# Shaping a nanobody against a Streptomyces CdiI domain protein

The target is a CdiI immunity protein domain-containing protein from Streptomyces, possibly a single domain of it. The site is mostly helical, with hydrophobic side chains set among acidic ones.

Target sequence: MNQQEVQALLDLIHLDGRVDDLAAAARSASGGRIDEVAHLSPERAIGVLDKFLSGSVSARELTEWAEVVHSLDTIGVTEEHEDLLIQLLFEISTPELFYEISAETCSRWIARLRQAIS

The binder is a nanobody (VHH) of 121 residues, with binding loops CDR1, CDR2 and CDR3.

Starting sequence: EVQLLESGGGLVQPGGSLRLSCAASGFIFENYVESWVRQAPGKGPEWVSGIGVENNKPYYAASVKGRFTISRDNSKNTLYLQMNSLRAEDTAVYYCARHELGNDSDENNPRGQGTLVTVSS

This is the structural model for those sequences.
């Protein structure tokens, strides 16, 4: 995978742009590959949740981010926190089954993620 | 019609075991991520365990890791949860849930009616 393709995955993981554009670029870069190349970490997840809390991204964009990140075989989660990060991705991607995406729920997740890395 | 039907719940003593089953129909079972979600009386839903599509890799909430085992049998369209070393705090209604993942959004993430697990001495 070339530098441009890896950067497309990282830009999605960081939600550095419009989620629809980032998702399209990341899907194109992945191309049906199955090797994990980029990883969501607790620190990177906190950064994305902070973008929701600051108003930079909407609940819809956060849910779409979680769906795409979880769906791409080229994006993994860090091994030390894999169960927690997968739980985050499941819950954020399916608010109809768990809870509404809100400042309260995202703040609770940030606290859980910070506790896990402290 | 998409249907998920949980079974295998019941009353069990602390330290005991149960195996839950979720029979699925009306969709291509192996194409979806599946999970177990539980809800204790008076509490919100809690994710328990999930299993991926292509690698069948299992994931667990910290509260159940090492005690519960998720699996699925695609030939029987059935999801399982083996629950060992049960504790009183595991008492809840357990649901299986289908998750839609990908860029073709389908807002329908169904769950079944649930099966009650009661852990009591």
């Amino acid at each position: 995978m070339n530098q441009q393709e890896v950067q497309a995955l990282l830009d999605l993981i960081h939600l550095d742009g419009r989620v629809d554009d980032l998702a399209a670029a990341a899907r194109s870069a992945s191309g049906g590959r199955i090797d994990e190349v980029a990883h969501l970490s607790p620190e990177r997840a906190i950064g994305v949740l902070d973008k929701f809390l600051s108003g930079s991204v909407s609940a819809r964009e956060l849910t779409e981010w979680a769906e795409v990140v979880h769906s791409l075989d080229t994006i993994g989660v860090t091994e030390e926190h894999e169960d927690l990060l997968i739980q985050l991705l499941f819950e954020i991607s399916t608010p109809e089954l768990f809870y509404e995406i809100s400042a309260e729920t995202c703040s609770r997740w940030i606290a859980r993620l910070r506790q896990a890395i402290s | 019609e998409v249907q998920l039907l949980e079974s295998g719940g019941g009353l069990v003593q602390p330290g005991g075991s149960l195996r839950l089953s979720c029979a699925a129909s009306g969709f291509i079972f192996e194409n979806y991520v599946e999970s177990w979600v539980r809800q204790a009386p008076g509490k919100g839903p809690e994710w328990v365990s999930g299993i991926g599509v292509e690698n069948n890799k299992p994931y667990y909430a910290a509260s159940v890791k090492g005690r519960f085992t998720i699996s699925r049998d695609n030939s029987k369209n059935t999801l399982y949860l083996q629950m060992n070393s049960l504790r009183a705090e595991d008492t809840a209604v357990y649901y299986c849930a289908r998750h839609e993942l990908g860029n073709d959004s389908d807002e329908n993430n169904p769950r079944g009616q649930g099966t009650l697990v009661t852990v009591s001495s």

Numbering runs sequentially along each chain and follows no antibody scheme. All structures, and all verdicts on whether binding rises, falls or holds, are computed rather than measured. Each mutant is built from and compared with the current lead, the best design so far, which at first is the starting sequence.

## CDR3 and CDR2 along the acidic patches

Can the D106->F/N109->P mutant out-bind the starting design?

Result: No, it is predicted to fall far short. In CDR3, D106 has no lasting contact, whereas N109 hydrogen-bonds to target E96 and rests against E96 and L97. The mutant cannot be placed reliably on the target. Proline lacks asparagine's amide and restricts the backbone, a plausible cause, though neither swap is tested alone.

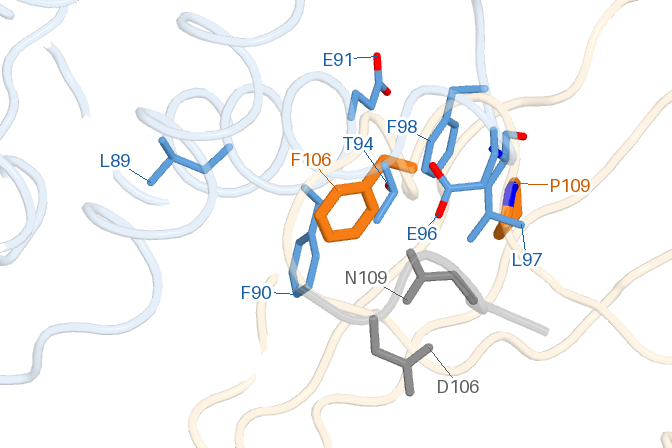
N109->P and D106->F laid onto the earlier pose near target F90, E96 and L97, with old side chains gray, new ones orange and target residues blue. Dashes in these pictures mark polar contacts in a single prediction; some don't hold up in repeat predictions, and the text doesn't count them.

How does predicted affinity change with K57->V?

Result: It falls sharply. K57 in CDR2 forms a salt bridge with target E82, and with valine no dependable binding mode emerges. A short, uncharged side chain presumably cannot replace lysine's reach and charge beside this acid.

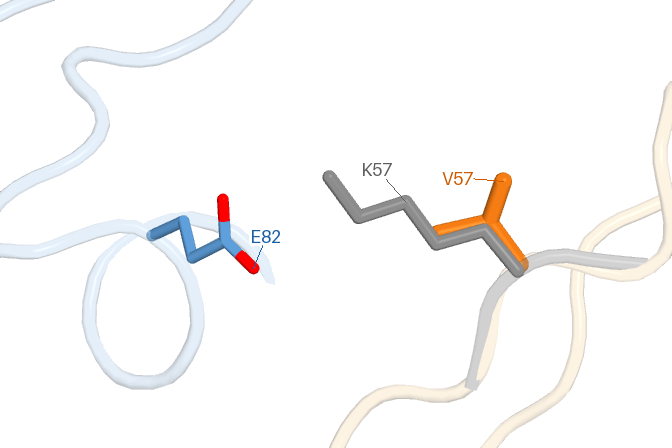
K57->V laid onto the earlier pose beside target E82.

What is the expected binding outcome of Y59->L/L101->V relative to the current lead?

Result: Likely much impaired. Binder Y59 lies against target E82 and I86, and binder L101 against target H70 and S71. Both replacements are smaller and may leave these surfaces poorly covered, but the mutant's placement is uncertain and the loss cannot be divided between them.

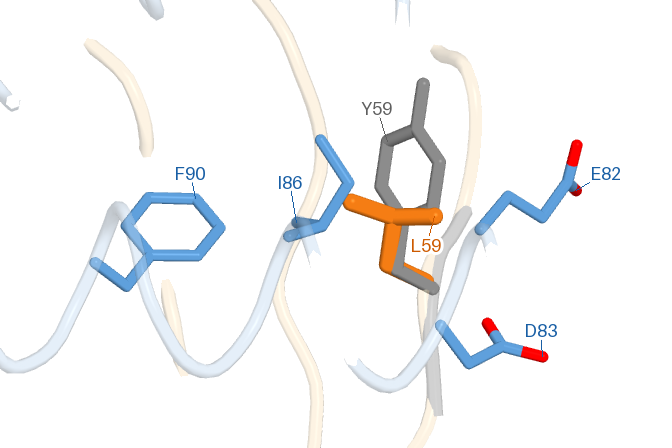
Y59->L laid onto the earlier pose near target E82, D83 and I86.

Can E54->D/L101->I bind better than the current lead?

Result: No, the prediction is a tie, and the lead stays. Binder D54, like the glutamate before it, holds a negative charge close to target D73. Binder I101 keeps the contact with target S71 but drops H70. Both swaps preserve chemical character, which may be why so little changes.

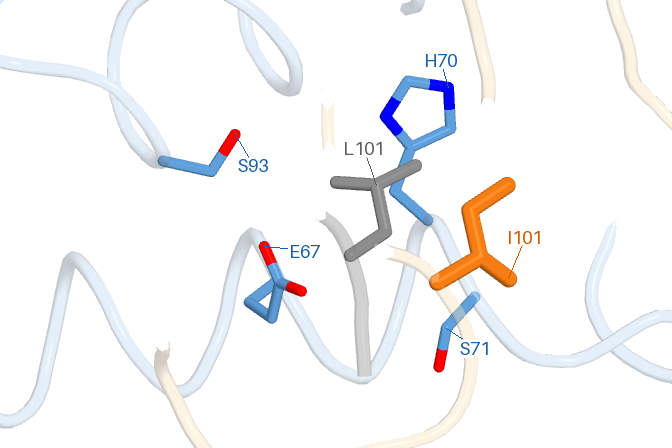
L101->I with target E67, H70, S71 and S93.

What happens to predicted affinity with K57->E?

Result: It drops steeply. The lysine that pairs with target E82 becomes an acid, and no convincing complex is found. Repulsion may contribute, but since neutral valine also fails, losing the lysine is the simpler shared explanation.

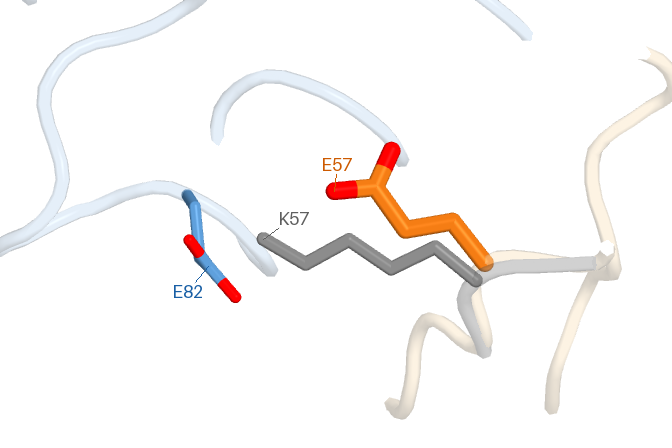
K57->E overlaid on the earlier pose next to target E82.

How is G50->W expected to compare with the current lead?

Result: Binding is likely far weaker. G50 in CDR2 only grazes target F90, and the tryptophan mutant has no reliable pose. Although an aromatic partner for F90 sounds attractive, there is probably too little room for so large a ring.

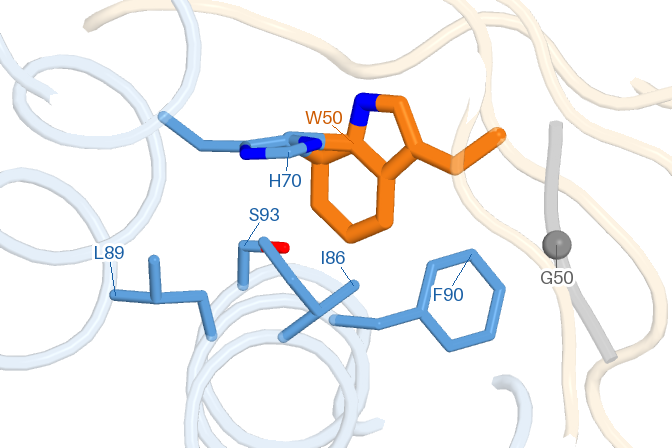
G50->W with target H70, I86, L89 and F90.

Can A97->D/L101->Y out-bind the current lead?

Result: No, it falls far short in the prediction. Binder A97 lightly brushes target L97, while binder L101 sits against target H70 and S71. Aspartate may bring charge into a hydrophobic spot, or tyrosine may crowd the helix. With no trustworthy placement for the mutant, either remains possible.

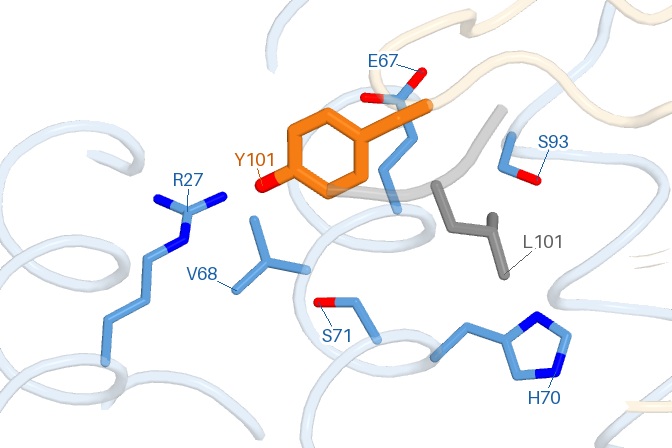
L101->Y laid onto the earlier pose near target E67, H70 and S71.

## CDR1 and the surface around target H70

How does predicted affinity respond to E34->D?

Result: It rises, and this mutant becomes the current lead. Neither acid at binder position 34 touches the target consistently, but neighbouring V33 gains packing against target H70. The shorter side chain may act indirectly, by adjusting how CDR1 sits.

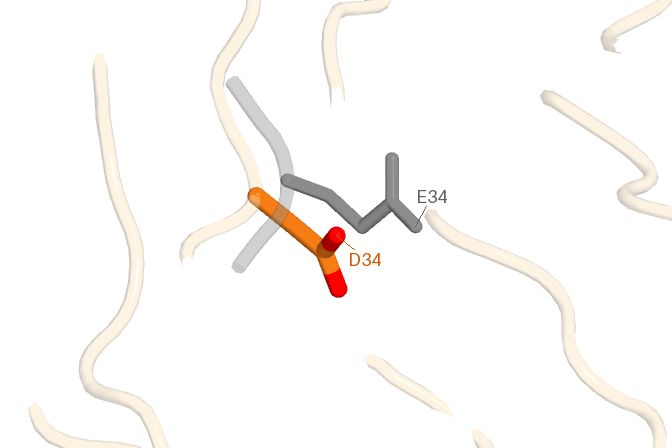
E34->D, with no target residue close enough to be drawn.

What binding outcome is expected from V33->P/N108->D?

Result: Likely improved, and both swaps join D34 in the current lead. Binder V33 touches target H70 and F90, whereas P33 keeps only H70. Binder position 108 makes no steady contact in either form.

Elsewhere, binder V37 and V53 gain packing on target F90 and S71 respectively, and binder E54 gains a backbone hydrogen bond to target D73. Binder K57 leaves target E82 and in this lead pairs with target E36. Proline may reshape the loop and its fit, though this pair does not isolate its effect.

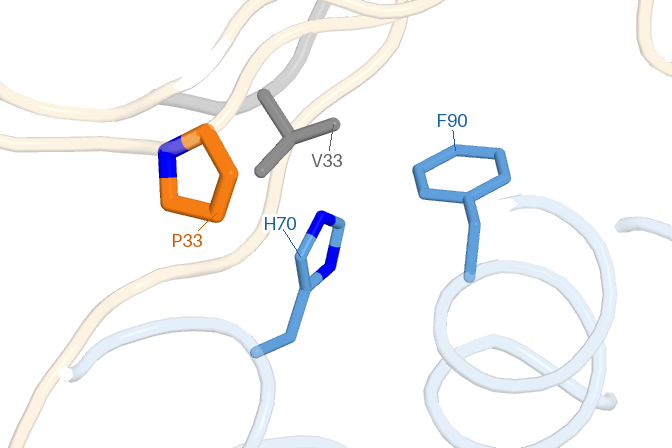
V33->P with target H70 and F90.

Can P33->L bind more tightly than the current lead?

Result: No, it is predicted to fall short. Leucine meets target H70 just as proline does, but the new contacts of binder V37, V53 and E54 disappear, while K57 returns to target E82. Since that pattern resembles the one with valine, proline's effect on the backbone seems to matter more than hydrophobic bulk.

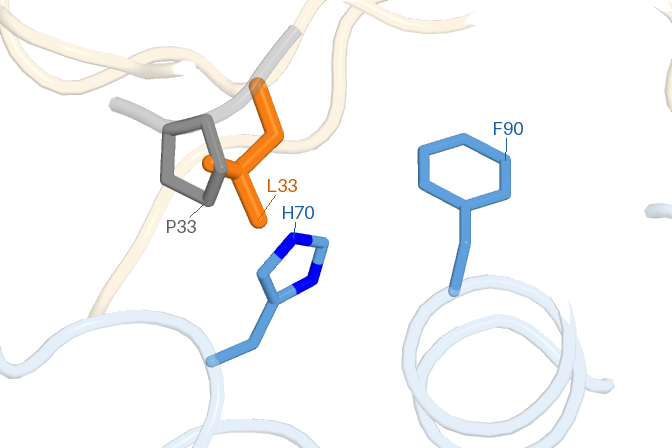
P33->L with target H70 and F90.

## The loops facing target E36, E67 and E82

Where is N55->K/Y59->N expected to stand against the current lead?

Result: Likely comparable, so neither swap is kept. Binder N55 only skims target E36 and D73, whereas K55 forms a salt bridge with E36. Binder N59 trades tyrosine's packing on target E82 and I86 for hydrogen bonds to E82 and D83 and packing on D83 and I86.

The pose also shifts. Binder P33, E54 and K57 gain contacts with target F90, D73 and E82 respectively, but the V37 and V53 packing and the E54 backbone bond of the lead are lost. Gains and losses appear to cancel.

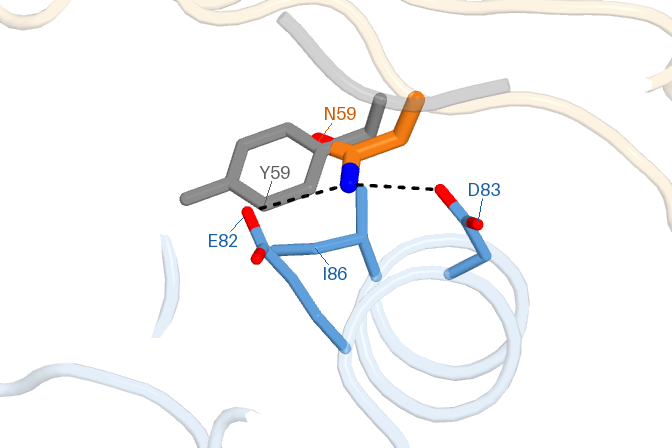
Y59->N with target E82, D83 and I86.

What does K57->N/H99->Y do to predicted affinity?

Result: It falls a long way. In the lead, K57 bridges to target E36, and binder H99 hydrogen-bonds to target S93 while nestling against S93 and T94. The mutant finds no credible pose. Removing the lysine fits the earlier losses, and the larger tyrosine may also disturb CDR3, but its share is unknown.

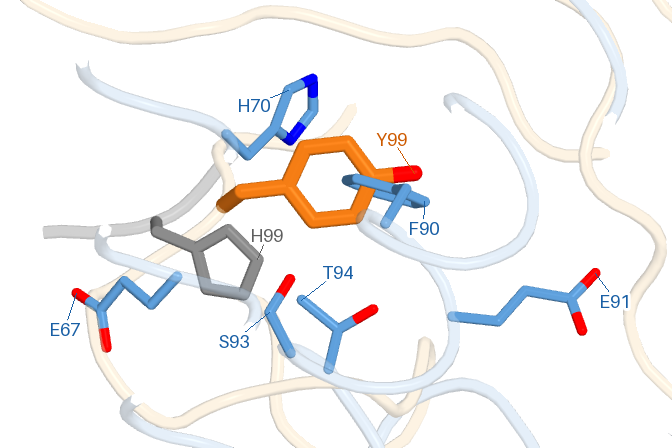
H99->Y laid onto the earlier pose near target F90, S93 and T94.

Can G102->R out-bind the current lead?

Result: No, it ties in the prediction and is not carried forward. G102 in CDR3 hardly reaches target E67. Arginine forms salt bridges with target E67 and E96, packs against T63, and makes backbone-mediated hydrogen bonds with E67 and S93. Binder Y59 also gains contact with target D83. These contacts do not explain the tie, although ordering and desolvating a long charged side chain may offset them.

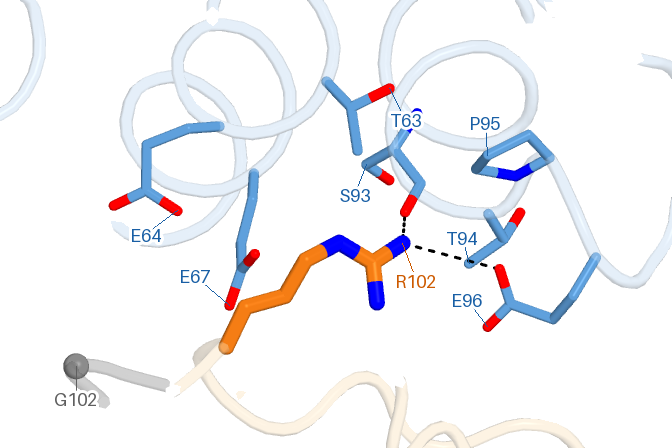
G102->R, with the old binder laid onto the new pose, near target T63, E67, S93 and E96.

How does predicted affinity change with K57->F/G102->P?

Result: It falls sharply. Phenylalanine cannot keep lysine's salt bridge to target E36, and proline replaces a flexible glycine at the edge of target E67. No binding mode is modelled with confidence. The lost lysine could suffice, though a stiffer CDR3 may add to the damage.

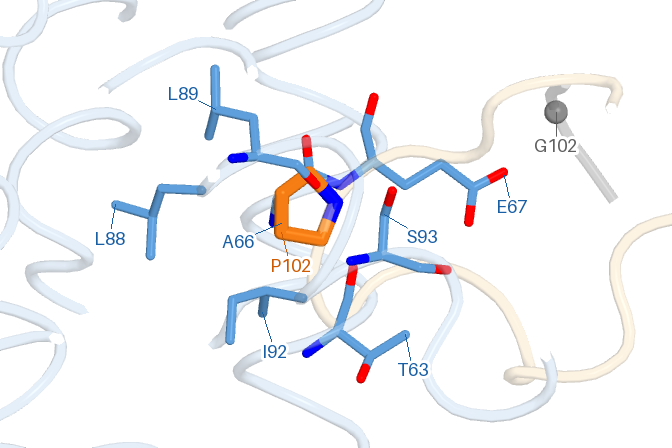
G102->P overlaid on the earlier pose near target T63, E67 and S93.

What is the expected outcome of Y59->I relative to the current lead?

Result: Binding is likely severely impaired. The tyrosine lies against target E82 and I86, and isoleucine leaves the complex without a reliable pose. Leucine here also accompanies a large loss, while asparagine is tolerated alongside N55->K. This partly acidic patch may therefore prefer a side chain with a polar group.

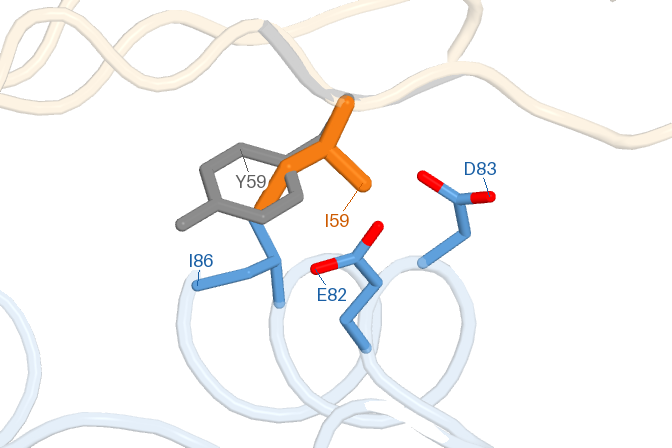
Y59->I laid onto the earlier pose near target E82, D83 and I86.

Can F29->L/E107->N bind better than the current lead?

Result: Yes, it is predicted to, and both swaps are kept. Position 29 in CDR1 has no stable contact before or after. In CDR3, E107 has none either, and N107 just brushes target E67 and E96. Removing a negative charge near those acids may ease repulsion, but neither swap can be credited alone.

Binder P33 and W47 gain packing on target F90 and E91 respectively, and binder K57 regains target E82. The contacts of binder V37, V53 and E54 with target F90, S71 and D73 are lost, so they seem dispensable.

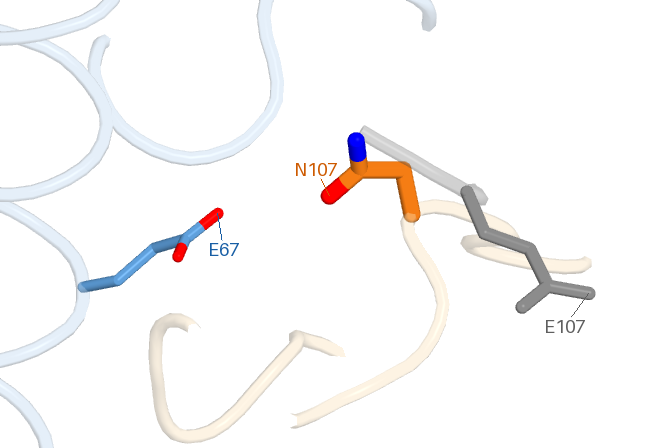
E107->N with target E67.

## The whole interface

The best design overall carries F29->L/V33->P/E34->D/E107->N/N108->D. It is predicted to bind far better than the start, and its interface is modelled with confidence.

Final sequence: EVQLLESGGGLVQPGGSLRLSCAASGFILENYPDSWVRQAPGKGPEWVSGIGVENNKPYYAASVKGRFTISRDNSKNTLYLQMNSLRAEDTAVYYCARHELGNDSDNDNPRGQGTLVTVSS

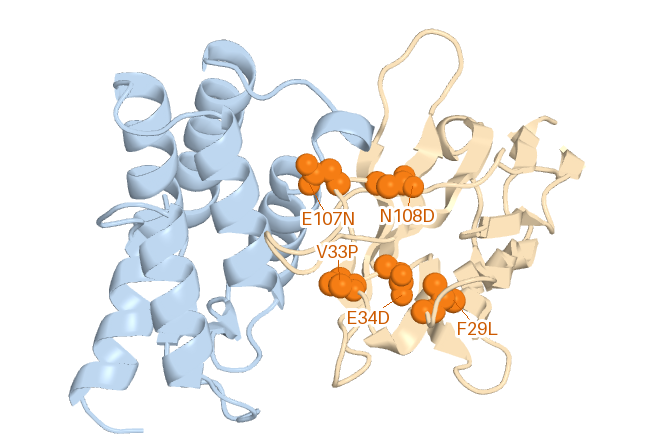
The whole final complex, with the target pale blue, the binder pale orange and side chains that differ from the start as orange spheres.

What does this target want from a binder?

The predictions favor hydrophobic and aromatic cover for target F90, L97 and F98. The binder's framework supplies much of it through V37, P45 and W47, while P33, S35 and H99 in its loops also meet F90. Binder L101 rests on target S71, and isoleucine appears tolerable in its place.

Around that core, they favor positive or polar partners for the target's acids. Binder K57 and Y59 meet target E82, binder K65 and the Y60 backbone engage target D83, and binder N109 hydrogen-bonds to target E96. Single swaps support lysine at 57 and tyrosine at 59, as well as proline over leucine at 33 and aspartate over glutamate at 34. Binder L29, N107 and D108 are supported only as members of pairs.

The predictions argue against removing the positive charge at binder position 57, placing a purely aliphatic side chain at 59, or putting a bulky ring at 50. Prolines at 102 and 109 are suspect, though neither is tested alone. Extra salt bridges do not by themselves raise predicted affinity, and the favored designs instead pair the main contacts with modest changes in the surrounding loops.